Client: My target is pyrrolidone-carboxylate peptidase: MRTLVTGFGPFLTVTDNPSQRLAEGSGRPFEVLEVSYAAADAFLASLDPERFDTLLMLGVAKGRELPTPELYARNWRGDTPDVQGKSLPGPIEPSEPLLIESTLWDPHLLADLEVSLNLHTSLDAGSYLCNYASYRALRMFPKKRIGFLHVPPFEKLPQDRQADLLAAVLQKIEA

My starting nanobody is: QVQLQESGGGLVQPGGSLRLSCAASGTIISRGAFGWYRQAPGKERELVASILSNGVTAYAESVEGRFTISRDNVKNTLYLQMNSLKPEDTAMYYCRDMSDGSWGQGTQVTVSS

Computed backbone of the complex, before any changes:
Amino acid sequence: MRTLVTGFGPFLTVTDNPSQRLAEGSGRPFEVLEVSYAAADAFLASLDPERFDTLLMLGVAKGRELPTPELYARNWRGDTPDVQGKSLPGPIEPSEPLLIESTLWDPHLLADLEVSLNLHTSLDAGSYLCNYASYRALRMFPKKRIGFLHVPPFEKLPQDRQADLLAAVLQKIEA
Amino acid sequence: QVQLQESGGGLVQPGGSLRLSCAASGTIISRGAFGWYRQAPGKERELVASILSNGVTAYAESVEGRFTISRDNVKNTLYLQMNSLKPEDTAMYYCRDMSDGSWGQGTQVTVSS
Repeated sequence: MRTLVTGFGPFLTVTDNPSQRLAEGSGRPFEVLEVSYAAADAFLASLDPERFDTLLMLGVAKGRELPTPELYARNWRGDTPDVQGKSLPGPIEPSEPLLIESTLWDPHLLADLEVSLNLHTSLDAGSYLCNYASYRALRMFPKKRIGFLHVPPFEKLPQDRQADLLAAVLQKIEA
Repeated sequence: QVQLQESGGGLVQPGGSLRLSCAASGTIISRGAFGWYRQAPGKERELVASILSNGVTAYAESVEGRFTISRDNVKNTLYLQMNSLKPEDTAMYYCRDMSDGSWGQGTQVTVSS
């Protein structure tokens, strides 16, 4: 099982993005994405589906207390400009459904994460770069296992604890 | 059923140019992610250039600045413009629907020194 992990770099008031640190420490091939539409698109264009089976994308969510699998990506860009100042609110792909389901987070895996790790599923990934990248990846590679995991700030859950949880999640993804 | 047919390969001198074409049926090039791969003798098949549904492109480092991927949405055809060709570019070139996973049959490019 070949898992590629991504995290995001600094943006707005987030000067030390936990998703970057967790991706770097994941023990898997990883990439850290600038929080911009251009960087997300460049990353996706560079992907070769012959070189990965699973893509696990990480991003910070200040309102979460534990790592949170995102069941859906939304076909939507919000108003908040990216770090390059670009804002293009509206549907990512006009004429497509508003939600696309993750191809990684199946019901059995989600149930196991809840029972064994106390990690609960989210139905709303938001509408910023984390969601955009996840939505585009799911649309581009429907036959790959693609999921998004929101992670809390290290102030809410220390890095070593989150690294242990991520390692356990990766073991279950790859089992 | 997705069908991809490459053409435009051939023998060319170093520094020369070729334009590869890939005619598609059973898939819509403007709605997916498409790419050109190549395979030299004794090597693994490698991604050379890609284009996303929104038009964003990417290139392998070895060809950046020399190769250009493009498409004609009316003809449903993918292109690879290859300039400043080198002997190292000698390979079988394949068109791929990267979302569906379908491959074309390939077209040979030979750059003779």

Where does it sit?

Consultant: Across two target stretches, Asp41 to Glu50 and Arg136 to Lys143, each part helix and part loop. They offer hydrophobic side chains and accessible backbone, bordered by charges. All structures and binding changes here are computed predictions, not laboratory measurements. Numbering runs sequentially along each chain, without an antibody scheme.

Client: In the first trial, does the Ala33Lys variant lose affinity for the target?

Consultant: No, it is predicted to gain affinity. In CDR1, Ala33 only grazes the target's Met140. Lysine reaches further, hydrogen-bonding to the backbone of target Leu44, Ala45 and Leu47 and resting against Ala45 and Phe141. Its positive tip probably suits the carbonyls exposed at this helix end. This variant becomes the parent sequence, on which further substitutions are made.

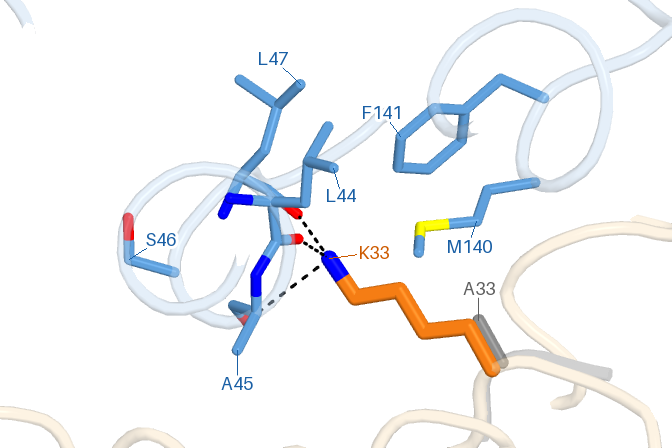
Ala33Lys, with the old side chain gray, the new one orange, and target residues including Leu44, Ala45, Leu47 and Phe141 blue. Dashes in these pictures mark polar contacts in a single prediction; only those that persist from model to model count as bonds in the text.

Client: Would Ser99Leu disrupt binding to the target?

Consultant: Yes, predicted binding is badly disrupted. In CDR3, Ser99 hydrogen-bonds to the backbone of target Met140. Leucine trades that bond for nonpolar contact with Met140 and Pro142. The binder's Asp100 also loses its salt bridge to target Lys143, and its Leu52 loses contact with target Leu44. Serine stays.

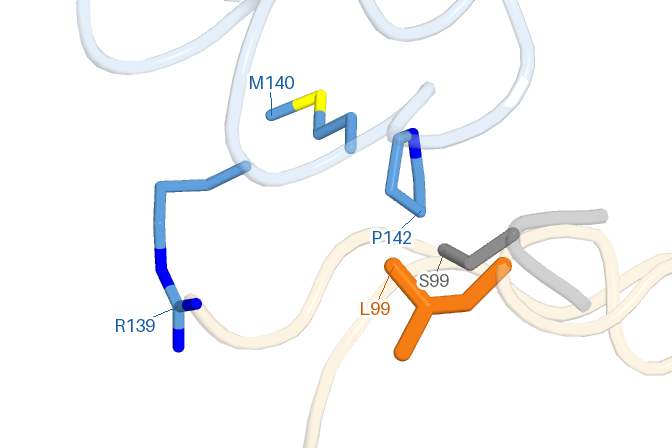
Ser99Leu beside target Arg139, Met140 and Pro142.

Client: Does Ser53Trp weaken or strengthen the binder's grip?

Consultant: It greatly weakens the predicted grip. Ser53, in CDR2, just brushes target Arg136. The tryptophan variant cannot be placed reliably, so there are no new contacts to interpret, though the ring may be too bulky. It is dropped.

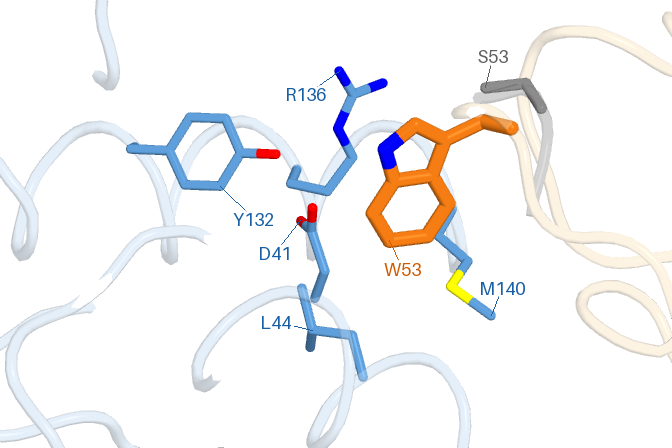
Ser53Trp with target Asp41, Tyr132, Arg136 and Met140.

Client: Should I expect Ser99Val to boost binding?

Consultant: No, expect essentially no change, so serine stays. Like leucine, valine lies against target Met140 and Pro142, gives up the backbone hydrogen bond and costs the salt bridge to target Lys143. Those losses alone therefore cannot explain leucine's result; its greater length may be the problem.

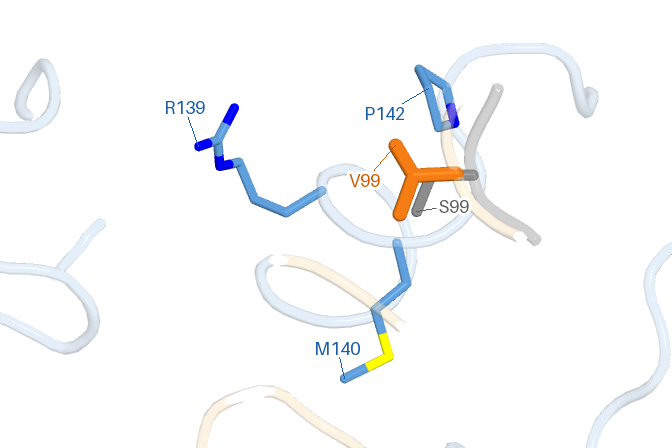
Ser99Val beside target Arg139, Met140 and Pro142.

Client: Does the Lys33Ser variant lose affinity?

Consultant: Yes, predicted affinity is lost. Serine only skims target Met140, and lysine's backbone bonds disappear, as does the bond from binder Ser99 to that methionine. A new salt bridge between binder Arg31 and target Glu96 does not compensate. Like alanine, serine seems too short to reach the helix end, so lysine stays.

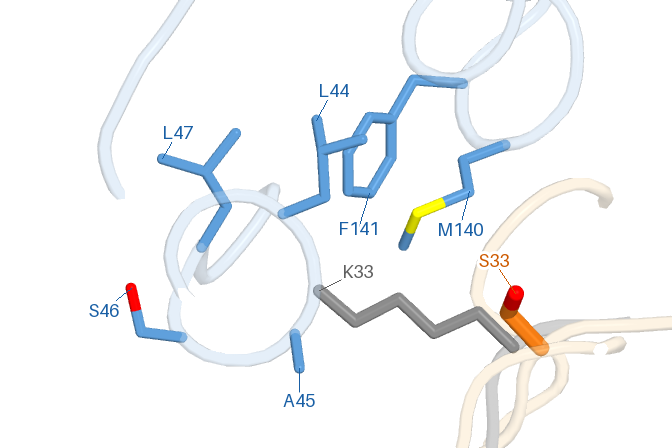
Lys33Ser with target Leu44, Ala45, Leu47, Met140 and Phe141.

Client: Would Ser53Asp disrupt binding?

Consultant: No, it enhances modelled binding. Where serine hardly meets target Arg136, aspartate forms a salt bridge with it and also contacts Met140. The target's Glu93 puts another negative charge nearby, but the pairing with arginine apparently outweighs that repulsion. Asp53 joins Lys33 in the parent sequence.

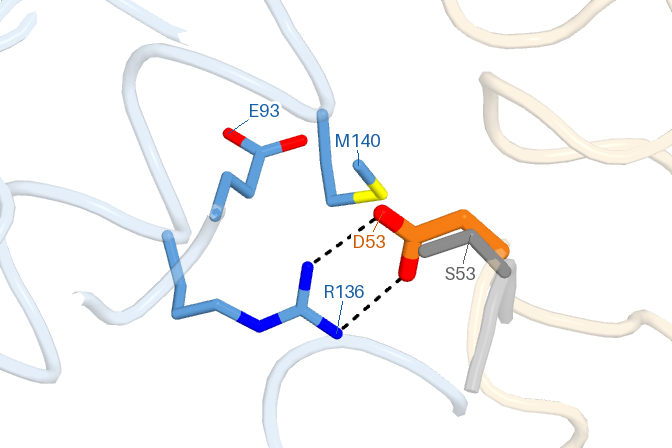
Ser53Asp among target Glu93, Arg136 and Met140.

Client: Does Ser99Thr weaken or strengthen the grip?

Consultant: Neither, the predicted grip is essentially unchanged. Threonine keeps a hydroxyl and the bond to the backbone of target Met140, while adding packing against Met140 and Pro142. Binder Asp53 loses its Met140 contact, perhaps offsetting that. The parent sequence keeps serine.

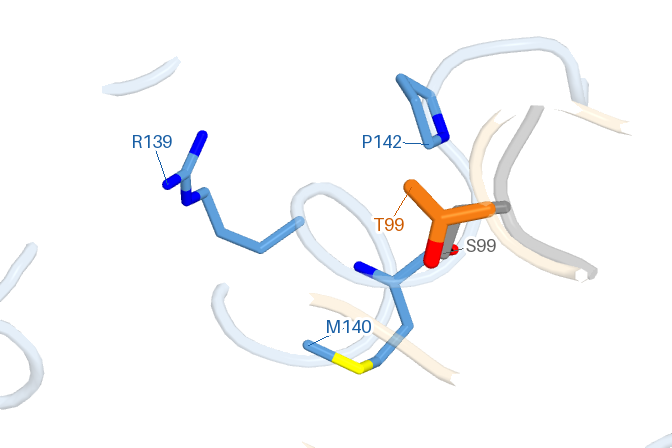
Ser99Thr beside target Arg139, Met140 and Pro142.

Client: Should I expect Ala58Met to boost binding?

Consultant: No, expect a decline. Either side chain at this CDR2 position sits against target Ala45 and Ser46, but with methionine, binder Leu52 and Asp53 both lose contact with target Met140. The extra length finds no new partner and may nudge the loop aside. Alanine stays.

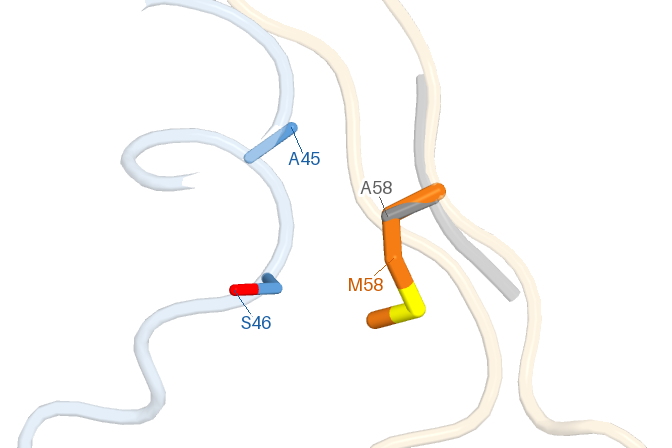
Ala58Met beside target Ala45 and Ser46.

Client: Does the Asp53Tyr variant lose affinity?

Consultant: Yes, a large loss is predicted. Tyrosine hydrogen-bonds to target Arg136 and lies against it and Met140, but cannot replace aspartate's salt bridge. The bridge from binder Asp100 to target Lys143 goes too. Together with the tryptophan trial, this suggests the position prefers something small, ideally acidic. Aspartate stays.

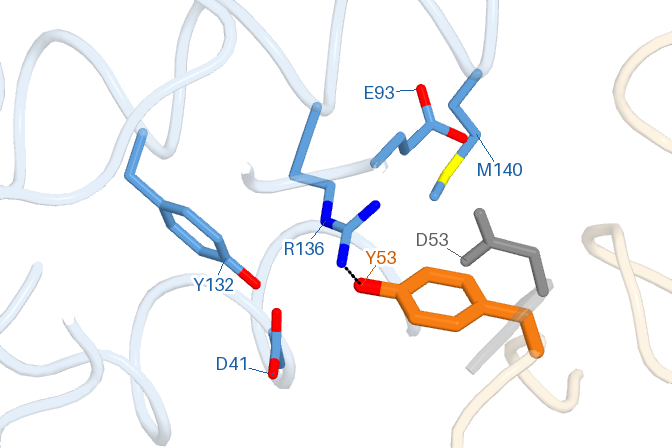
Asp53Tyr with target Glu93, Tyr132, Arg136 and Met140.

Client: Would Leu52Phe disrupt binding?

Consultant: Yes, computed binding is severely disrupted. In CDR2, Leu52 spans both target stretches, touching Asp41, Leu44, Ala45 and Met140. Phenylalanine keeps those partners and adds Arg136, so the contacts do not explain the decline. A rigid, flat ring may fit this space poorly. Leucine stays.

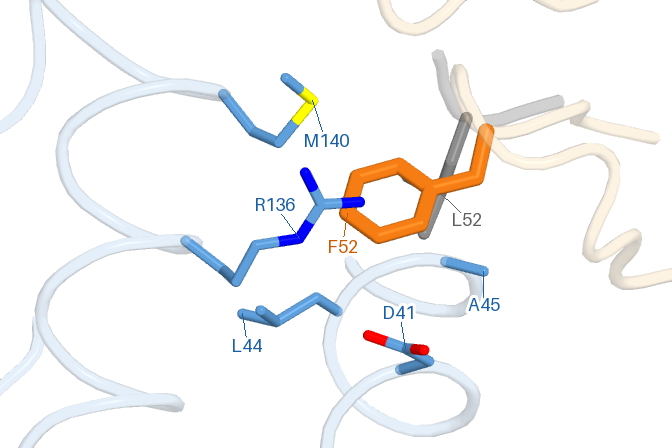
Leu52Phe among target Asp41, Leu44, Ala45, Arg136 and Met140.

Client: Does Gly32Val/Phe34Met/Ser99Thr/Gly101Leu weaken or strengthen the grip?

Consultant: It strengthens the predicted grip, and all four substitutions enter the parent sequence. In CDR1, position 32 still only grazes target Met140, and position 34 has no consistent target contact before or after. In CDR3, Thr99 keeps the backbone bond and adds packing against target Met140 and Pro142. Leu101 reaches target Pro49 and Lys143, where glycine had no stable partner.

That added nonpolar contact could plausibly help, but no single substitution can take the credit. Only Ser99Thr has its own trial, and there it makes little difference.

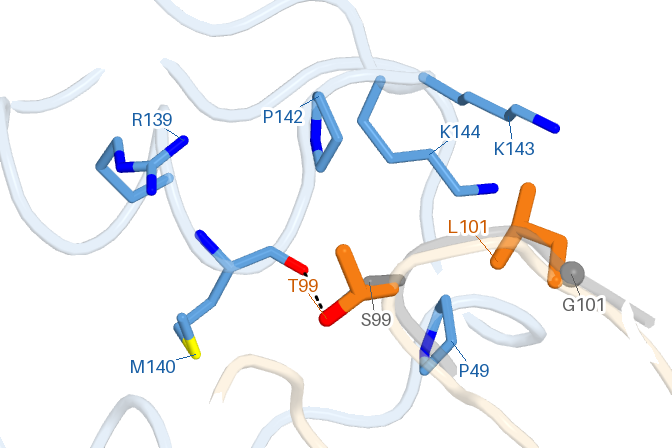
Ser99Thr/Gly101Leu with target Pro49, Met140, Pro142 and Lys143.

Client: Should I expect Asn54Gln to boost binding?

Consultant: No, expect about the same binding. In the parent sequence, Asn54 of CDR2 hydrogen-bonds to target Asp41. The longer glutamine bonds to Arg136 as well, but its flexibility and competition from water may cancel the benefit. Asparagine stays.

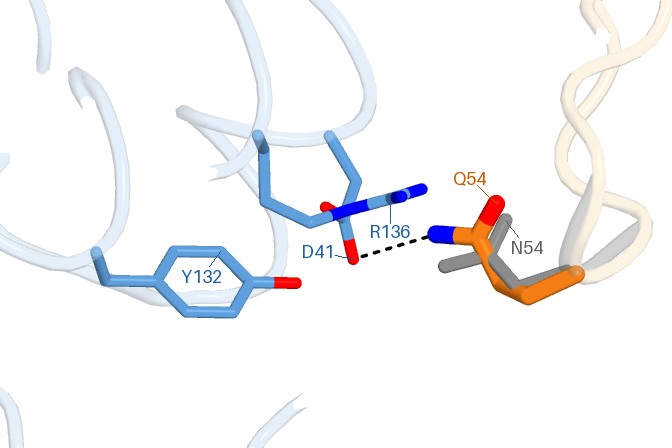
Asn54Gln beside target Asp41, Tyr132 and Arg136.

Client: Does the Ser50Thr variant lose affinity?

Consultant: No, predicted affinity is preserved. Both residues at this CDR2 position hydrogen-bond to the backbone of target Ala45, and threonine's extra methyl finds no new partner. Serine stays.

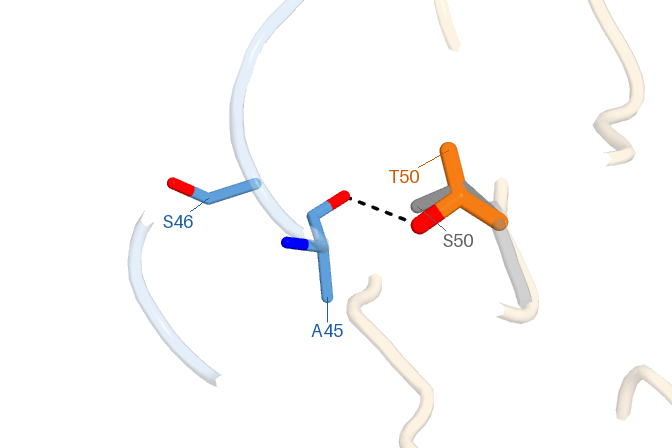
Ser50Thr beside target Ala45 and Ser46.

Client: Would Leu52Phe disrupt binding in the current parent sequence?

Consultant: Yes, modelled binding again falls sharply. The ring once more keeps leucine's partners and adds target Arg136. Seeing this in two backgrounds supports the inference that shape matters here, and leucine is retained.

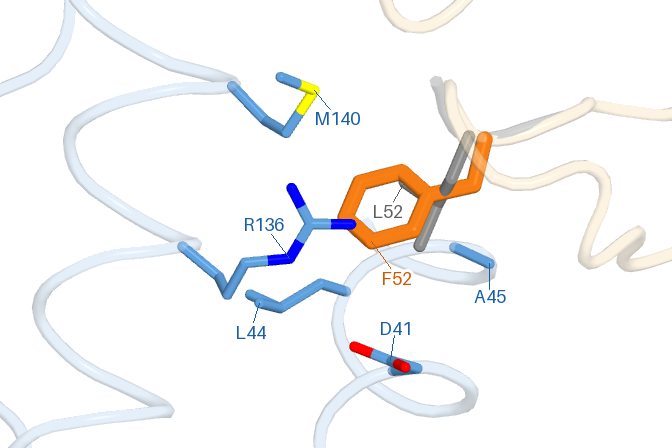
Leu52Phe with target Asp41, Leu44, Ala45, Arg136 and Met140.

Client: Does Lys33Arg/Leu52Phe/Ala58Leu/Asp100Pro weaken or strengthen the grip?

Consultant: It weakens the predicted grip drastically, and no trustworthy bound arrangement emerges. These positions supply the parent sequence's bonds to the helix end, packing around target Ala45, and both a salt bridge and a backbone hydrogen bond to target Lys143. Proline lacks aspartate's charge and restricts the backbone. Still, Leu52Phe is very damaging alone, so the others' shares are unknown. None is kept.

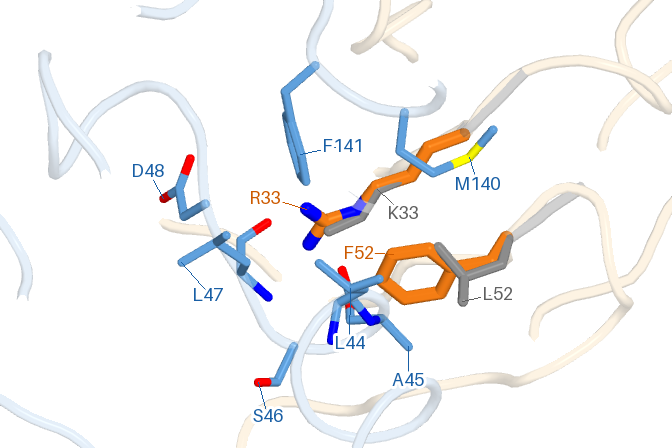
Lys33Arg/Leu52Phe overlaid on the parent sequence's pose, with target Leu44, Ala45, Leu47, Met140 and Phe141.

Client: Which design comes out best overall?

Consultant: The one carrying Gly32Val/Ala33Lys/Phe34Met/Ser53Asp/Ser99Thr/Gly101Leu. It has a confidently modelled interface and is predicted to bind far better than the starting nanobody: QVQLQESGGGLVQPGGSLRLSCAASGTIISRVKMGWYRQAPGKERELVASILDNGVTAYAESVEGRFTISRDNVKNTLYLQMNSLKPEDTAMYYCRDMTDLSWGQGTQVTVSS

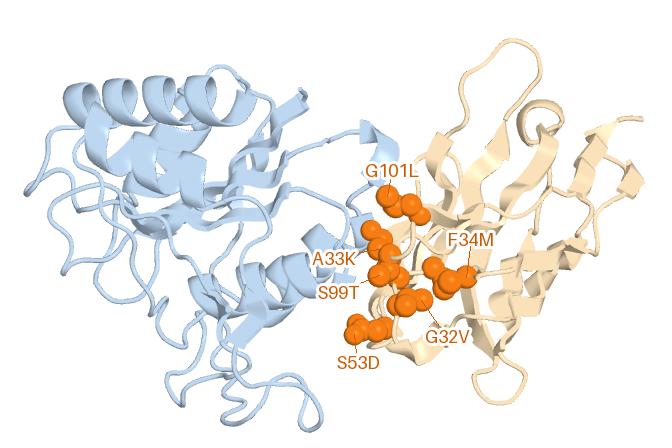
The final complex, with the target pale blue, the binder pale orange, and side chains that differ from the start as orange spheres.

Client: What does this target want from a binder?

Consultant: The predictions favor lysine at binder position 33 to reach the backbone of target Leu44, Ala45 and Leu47, leucine at 52 to span the two stretches, and a small acid at 53 facing target Arg136. They favor compact neighbors: alanine at 58, serine or threonine at 50, and serine, threonine or valine at 99. Either amide serves at 54, while leucine at 101 is supported only as part of a combination.

Around that center, the best design pairs binder Arg31, Arg96 and Asp100 with target Glu96, Glu50 and Lys143, respectively. Its framework residues Tyr37, Leu47 and Trp103 cover the patch formed by target Asp48 and Glu50. None of these is tested individually.

The predictions disfavor short side chains at binder position 33, aromatic rings at 52 or 53, methionine at 58 and leucine at 99.